User: The target is Late endosomal/lysosomal adaptor and MAPK and MTOR activator 4, from Spizellomyces.

Target sequence: MSKSAETSSQEHTEVLTALSRSVPDQTGLLILNAVNGTVLASSGDLADDPATAKDVFGMIHDARKAVGATGKNEDLQRINVSLGSCVIVITADERHIYAVKKNN

Starting nanobody, numbered sequentially like the target: QVQLVESGGGLVQAGDSLRLSCAASGLTSDILIMGWFRQAPGREREFVASIFPRLGLAYGTDSVKGRFAISRDNAKNTMYLQMNSLKPEDTAVYYCAALVEVSEDTVVTYWGQGTQVTVSS

Modelled complex:
């Protein structure tokens, strides 16, 4: 007998934090709606950072446009943004954009 | 309704292997993140491992790194935790948890009921 239970708002935040911060050196997670850029989930350094969310959304949009312009039937797989102090790894599908920030 | 059902627990000896399964049903949208937690008697629930199915990224906490591996079967909506070189301190109830988008811009966390793993020395 197994039942999935919907969690409280507070427990939901705690679980999201645990699941998102379990990777060593990971400092933040961001999940966006791929169509409109709405933040679905965020944690760590990427929580309360609407500017980075907007930039991540724009990067995926622009990269997909560039890939489409090649005329090849290929999909964008990944964007790696290497900065002096961190790396942001961004992937997307038709419905969601995921960004993981890591310090180095 | 979204349901997560764990299976594969049992009683084993130290050094043995087990594979836990977490079958998801009732999904109308995507699982964004999925993971395993465990709770030993008298202790708080602790994180074990997680997987981002669309990213192909997986991670396990330090105490299980190199011994446990999380994976997904694309055809069955089932996620696995392969547990090798089990130790008595791995004894716990293991819970599957998933972050699921249930409607446009709405995300909910679901839990399974848990499966017991007991490792005797």
């Amino acid at each position: 007998m197994s039942k999935s239970a919907e969690t409280s708002s507070q427990e939901h935040t705690e679980v999201l934090t645990a699941l998102s911060r379990s990777v060593p050196d990971q400092t933040g997670l961001l999940i966006l709606n791929a169509v409109n850029g709405t933040v679905l989930a965020s944690s760590g350094d990427l929580a309360d950072d609407p500017a980075t969310a907007k930039d991540v959304f724009g990067m995926i949009h622009d990269a997909r446009k560039a890939v489409g312009a090649t005329g090849k039937n290929e999909d964008l797989q990944r964007i790696n943004v290497s900065l002096g102090s961190c790396v942001i790894v961004i992937t997307a599908d038709e419905r969601h954009i995921y960004a993981v920030k890591k310090n180095n | 309704q979204v349901q997560l059902v764990e299976s594969g627990g049992g009683l084993v000896q130290a050094g043995d292997s087990l594979r836990l399964s977490c079958a998801a049903s009732g999904l109308t949208s995507d699982i964004l993140i999925m993971g395993w937690f465990r709770q030993a008697p008298g202790r708080e629930r602790e994180f074990v491992a997680s997987i981002f199915p669309r990213l192909g990224l997986a991670y396990g906490t330090d105490s299980v790194k190199g011994r446990f591996a999380i994976s997904r079967d694309n055809a069955k909506n089932t996620m696995y935790l392969q547990m090798n070189s089990l130790k008595p301190e791995d004894t716990a109830v293991y819970y599957c948890a998933a972050l699921v988008e249930v409607s446009e811009d709405t995300v909910v966390t679901y839990w399974g009921q848990g499966t017991q793993v007991t490792v005797s020395s």

Advisor: Every structure and outcome here is a computed prediction, unconfirmed by experiment.

User: The binder's Leu32 packs against target Ile31 and His96, and its Phe52 against target Leu29. How does Leu32Trp + Phe52Trp fare against the starting design?

Advisor: It is predicted to fare worse, with no reliable binding arrangement. Two bulky indoles may crowd the target's strands, though either could be responsible.

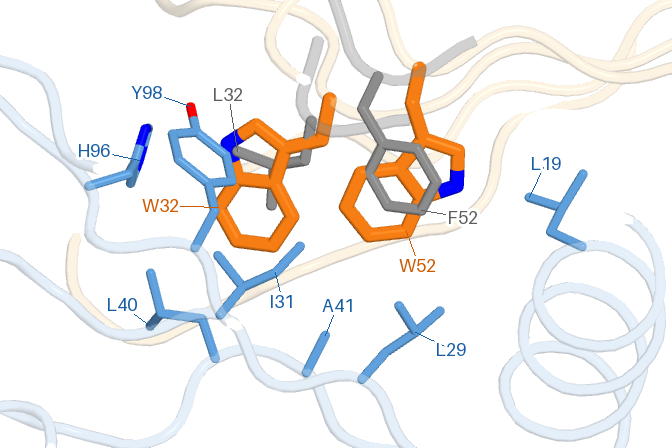
Leu32Trp + Phe52Trp near target Leu29, Ile31 and His96, with old side chains gray, new ones orange and target residues blue. Throughout, dashed lines are the polar contacts of just the one model drawn; the text goes by what most predictions agree on, which may be fewer bonds.

User: Ser50 in CDR2 hydrogen-bonds to target Ser22. Would Ser50Ile be an upgrade?

Advisor: No, a predicted wash. Isoleucine packs against target Leu19, perhaps making up for the lost hydrogen bond.

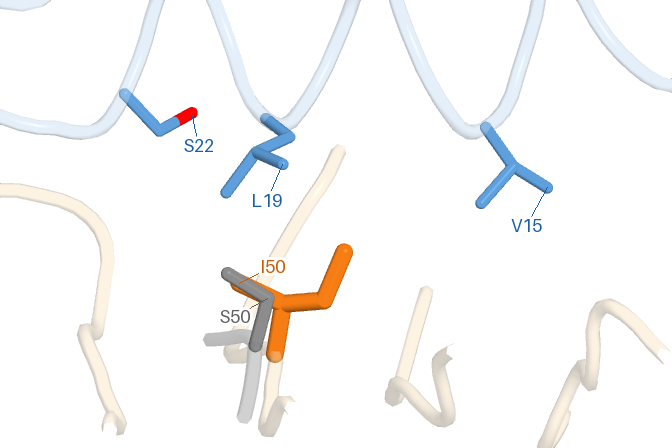
Ser50Ile near target Leu19 and Ser22.

User: Asp30 touches target His96, Arg54 pairs with target Asp93 and Glu94, and Val108 and Thr109 hold the target's Glu6, Thr7 and His12. Does Asp30Asn + Arg54Gly + Val108Arg + Thr109Lys outperform the start?

Advisor: No, it is predicted to underperform, and cannot be placed confidently. Long, charged side chains may disrupt CDR3's close fit, but no mutation is isolated.

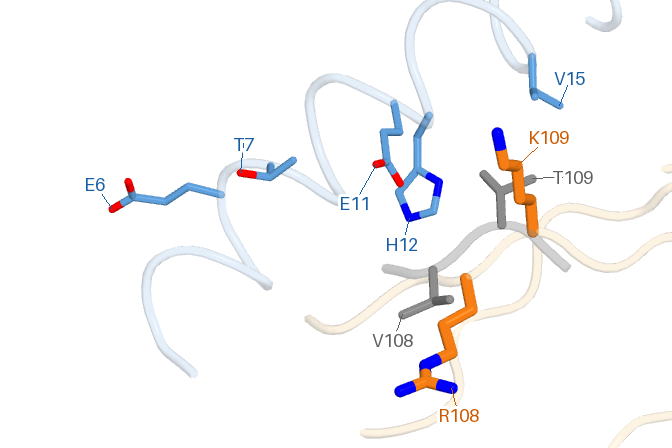
Thr109Lys and Val108Arg near target Glu6, Thr7 and His12.

User: What does Asp30Asn + Gly35Asp + Leu55Arg + Tyr59Phe do? In order, the old residues touch target His96, Leu19 (faintly), Thr91 and Tyr98, and Ser22 through Pro24.

Advisor: It greatly weakens predicted binding, leaving no dependable structure. Placing charges beside the target's Leu19 and Tyr98 may be costly.

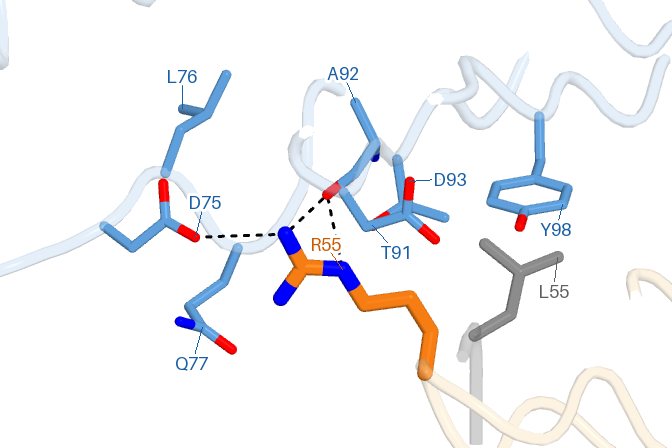
Leu55Arg near target Thr91, Asp93 and Tyr98.

User: How does Asp30Ala fare, given that this CDR1 aspartate rests on target His96?

Advisor: About equally, in the prediction. Alanine only grazes His96, suggesting that contact contributes little.

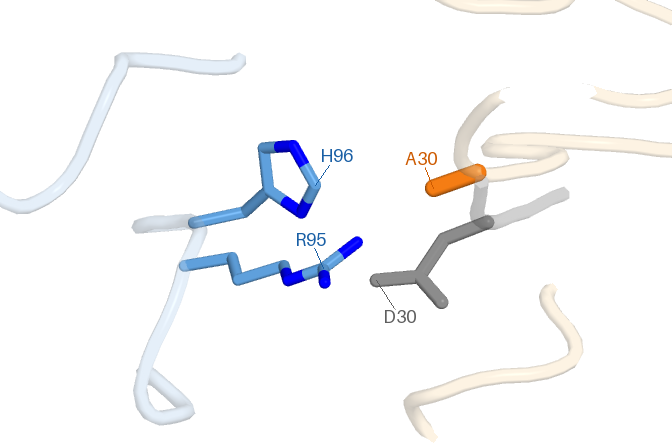
Asp30Ala near target Arg95 and His96.

User: Would Asp30Ser + Met34Ala + Asp105Glu + Thr106Ser be an upgrade? Besides Asp30's contact, Asp105 bonds to target Asn33 and packs on Thr38 and Leu40; the other two lack steady partners.

Advisor: No, the modelled result is much the same. Glu105 keeps only target Thr38, and the other replacements make glancing contacts. Binder Glu104 gains a backbone hydrogen bond to Asn33, possibly compensating.

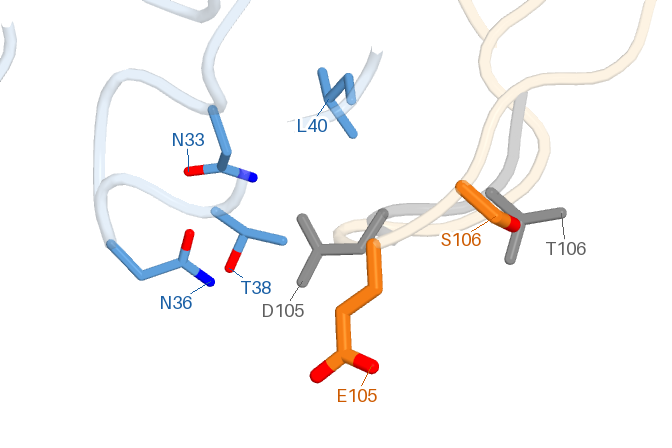
Asp105Glu and Thr106Ser near target Asn33, Thr38 and Leu40.

User: Arg54 in CDR2 packs on target Asp93 and Tyr98 and forms salt bridges with Asp93 and Glu94. Does Arg54Ser outperform the start?

Advisor: Yes, by a large predicted margin, and it becomes the current lead. Serine hydrogen-bonds to target Tyr98, while binder Phe47, Ser50 and Tyr59 gain packing on target Ala18, Leu19 and Arg21. A small polar residue may let the binder settle better, outweighing the lost salt bridges.

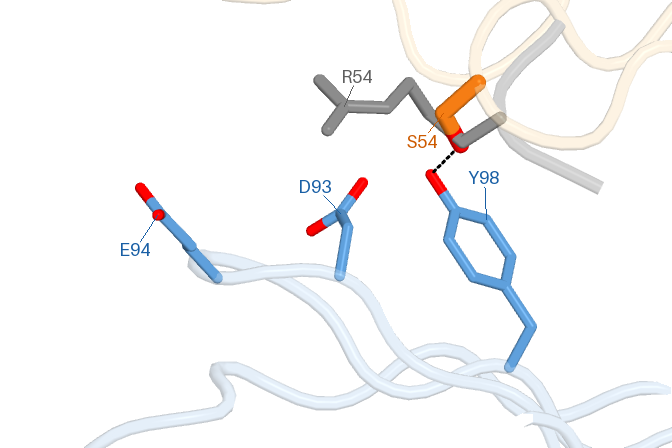
Arg54Ser near target Asp93, Glu94 and Tyr98.

User: Asp30 now pairs with target Arg95, Leu32 touches target His96, Gly35 grazes target Leu19, and Glu104 bonds to target Asn36. What does Asp30Thr + Leu32Phe + Gly35Leu + Glu104Ser do?

Advisor: Predicted binding holds steady. Thr30 hydrogen-bonds to Arg95 and Phe32 packs on target Ile31 and His96, but binder Phe37 loses target Val15 and Leu19. Gains and losses may cancel.

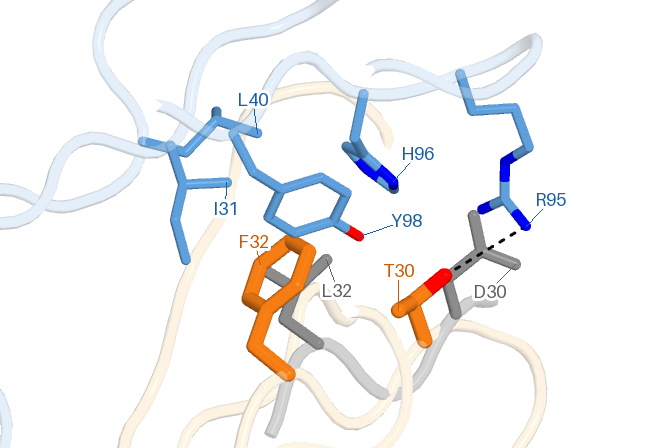
Leu32Phe and Asp30Thr near target Ile31, Arg95 and His96.

User: How does Met34Ser + Pro53Lys + Leu57Phe + Val108Ser compare with the current lead? Met34 and Leu57 brush target Leu19 and Ser22, Pro53 has no steady partner, and Val108 packs on target Glu6.

Advisor: It is predicted to fare better, and all four carry forward. Lys53 forms a salt bridge with target Asp93, Phe57 packs on target Val23, and Ser108 adds a hydrogen bond to Glu6. Each suits its partner chemically, though the credit cannot be divided.

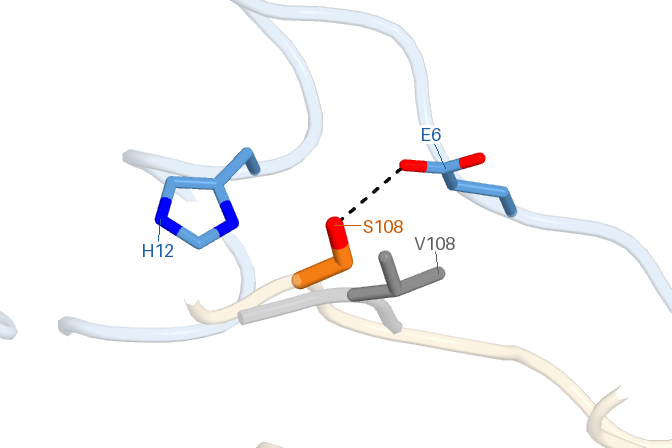
Val108Ser near target Glu6 and His12.

User: Ser50 bonds to target Leu19 and Ser22, Ile51 brushes that serine, and Leu99 and Tyr110 pack on target Leu16 and Glu6. Would Ser50Phe + Ile51His + Leu99Phe + Tyr110Leu be an upgrade?

Advisor: No, a steep predicted downgrade, with no trustworthy pose. New rings may overfill the space beside the target's helix.

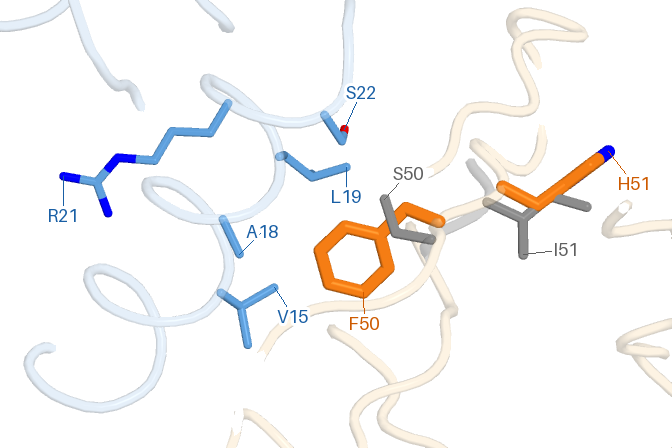
Ser50Phe and Ile51His near target Leu19, Arg21 and Ser22.

User: Does Ser50His + Phe57Tyr outperform the current lead? Ser50 has those same bonds, and Phe57 rests on target Val23.

Advisor: No, it is expected to underperform. His50 keeps the bond to Leu19's backbone but loses Ser22, and Tyr57 leaves Val23 to skim target Gln26 and Lys102. The added hydroxyl may suit that nonpolar contact poorly, or histidine may fit badly.

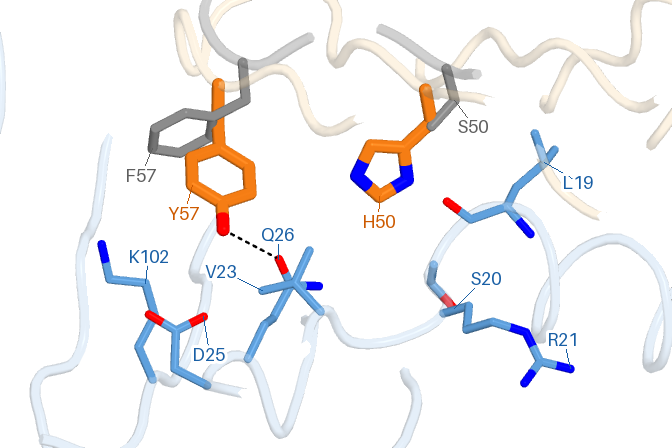
Ser50His + Phe57Tyr near target Leu19, Val23, Gln26 and Lys102.

User: What does Ser29Ile + Ser54Gly + Ala98Gln + Thr109Ala do? The serines bond to target Arg95 and Asp93 respectively, Ala98 grazes target Leu19, and Thr109 bonds to target Thr7 and His12.

Advisor: It weakens predicted binding. Ala109 packs on target His12 and Val15 but makes no hydrogen bonds, Ile29 loses its bond, and Gly54 bonds to target Thr91 through its backbone. Losing the threonine's network is a plausible cause.

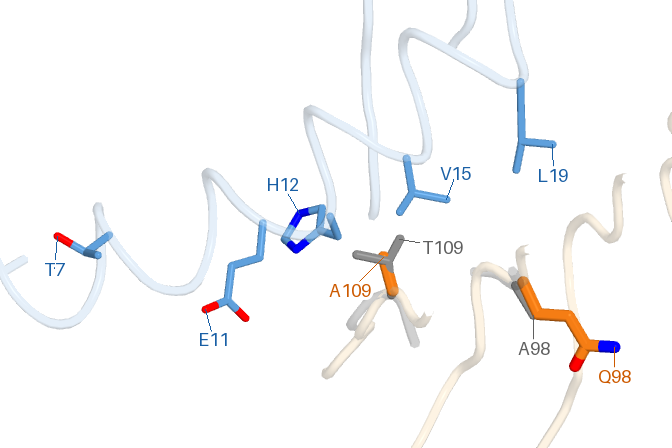
Thr109Ala and Ala98Gln near target Thr7, His12, Val15 and Leu19.

User: How does Asp30Leu + Leu32Phe + Tyr59Leu + Ala97Phe fare? In order, the old residues meet target Arg95 and His96; Ile31, His96 and Tyr98; Ser22 and Pro24; and, faintly, Val15 and Leu19.

Advisor: Far worse, as modelled. The binder shifts, Leu30 loses contact, Leu59 moves to target Gln26, and Phe97 presses on target Val15. Phe32 appeared in a neutral candidate earlier, so bulk at 97 is a likelier suspect, though untested alone.

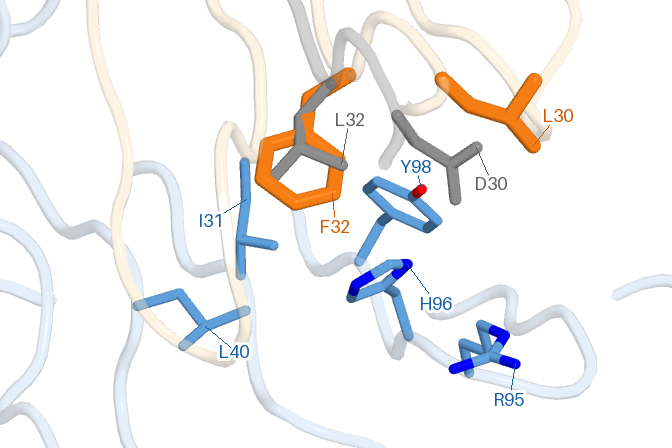
Leu32Phe and Asp30Leu near target Ile31, Arg95 and His96.

User: Ser29 bonds to target Arg95, and Phe52 packs on target Ser20, Ser22, Leu29, Tyr98 and Val100. Would Ser29Gly + Phe52Leu be an upgrade?

Advisor: Yes, a predicted upgrade, making it the current lead. Gly29 has no steady contact and Leu52 keeps only Ser22 and Tyr98. Binder Ser50 and Ser54 switch hydrogen bonds to target Arg21's backbone and Thr91. CDR2 may seat better, but the contacts don't clearly explain the gain.

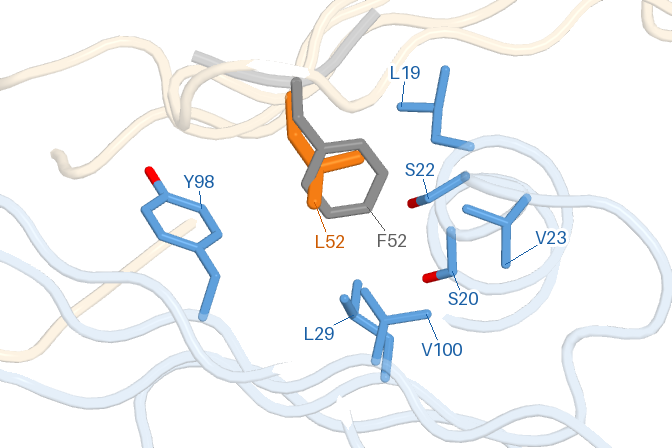
Phe52Leu near target Ser22, Leu29, Tyr98 and Val100.

User: Does Ser50Ile + Ser54Met + Ala98Ile + Thr109Tyr outperform the current lead? Ser50 and Ser54 make those bonds, Ala98 grazes target Leu19, and Thr109 bonds to target Thr7 and His12.

Advisor: No, it falls far short in the prediction. Ile50, Met54 and Tyr109 all pack against the target but lose their hydrogen bonds, which probably matters. Ser50Ile alone was neutral earlier, pointing toward the other mutations.

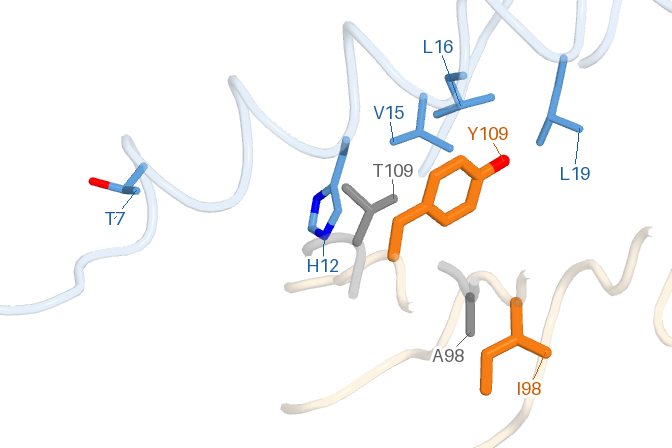
Thr109Tyr and Ala98Ile near target Thr7, His12, Val15 and Leu16.

User: Val107 in CDR3 packs on target Leu40. What does Val107Leu do?

Advisor: It sharply weakens predicted binding. Leucine still touches Leu40, but binder Asp105 loses target Asn36 and Thr38, and binder Asp30 comes close to the like-charged target Asp93. One extra carbon and different branching seem enough to disturb the loop.

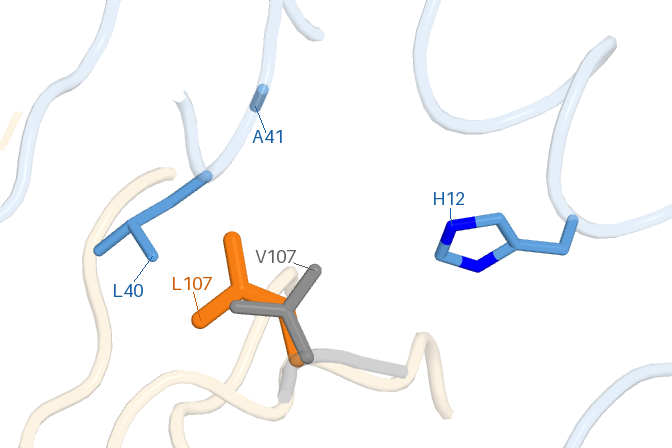
Val107Leu near target His12, Leu40 and Ala41.

User: Leu32 packs on target Ile31 and His96, and Tyr59 on target Arg21 through Val23. How does Leu32Glu + Tyr59Ser fare?

Advisor: About equally in the model, so the current lead stays. Glu32 packs on target Tyr98 and Ser59 bonds to target Ser22's backbone, perhaps offsetting the lost contacts.

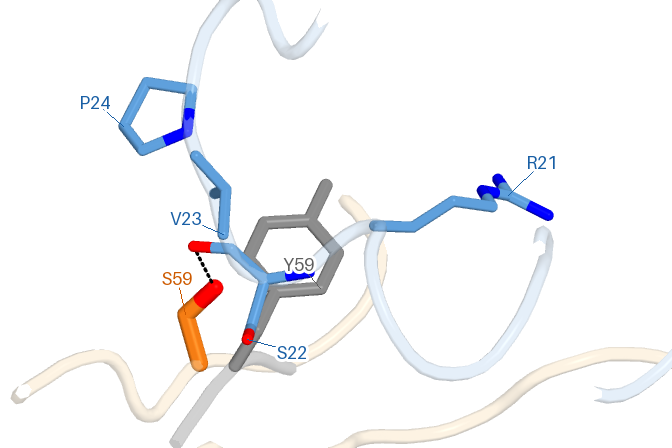
Tyr59Ser near target Arg21, Ser22 and Val23.

User: Which design is best overall?

Advisor: The one carrying Ser29Gly + Met34Ser + Phe52Leu + Pro53Lys + Arg54Ser + Leu57Phe + Val108Ser, predicted to bind far better than the start, with a confidently modelled interface.

Final sequence: QVQLVESGGGLVQAGDSLRLSCAASGLTGDILISGWFRQAPGREREFVASILKSLGFAYGTDSVKGRFAISRDNAKNTMYLQMNSLKPEDTAVYYCAALVEVSEDTVSTYWGQGTQVTVSS

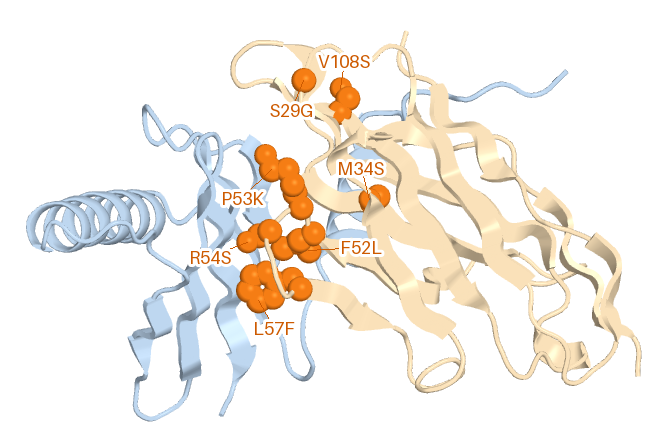
The final complex, with the target pale blue, the binder pale orange and mutated side chains as orange spheres.

User: What does this target want from a binder?

Advisor: The predictions favor a compact, partly polar CDR2. The clearest gain is serine at binder position 54, beside target Thr91 and Tyr98. Leu52 against target Tyr98, Lys53 opposite Asp93 and Phe57 on Val23 also belong to improved candidates, though none is tested alone.

In CDR3, they favor valine at 107 against target Leu40, and hydroxyl side chains at 108 and 109 bonding to target Glu6, Thr7 and His12. Nonpolar binder residues Ile33, Phe37, Leu99 and Trp111 cover the target's helix from Val15 to Leu19. Binder positions 30, 32 and 59 tolerate some substitution.

They disfavor arginine at 54 and leucine at 107. Less certainly, because the evidence comes from combined mutations, they disfavor rings at 50 or 97, tryptophans at 32 and 52 together, and replacing Thr109.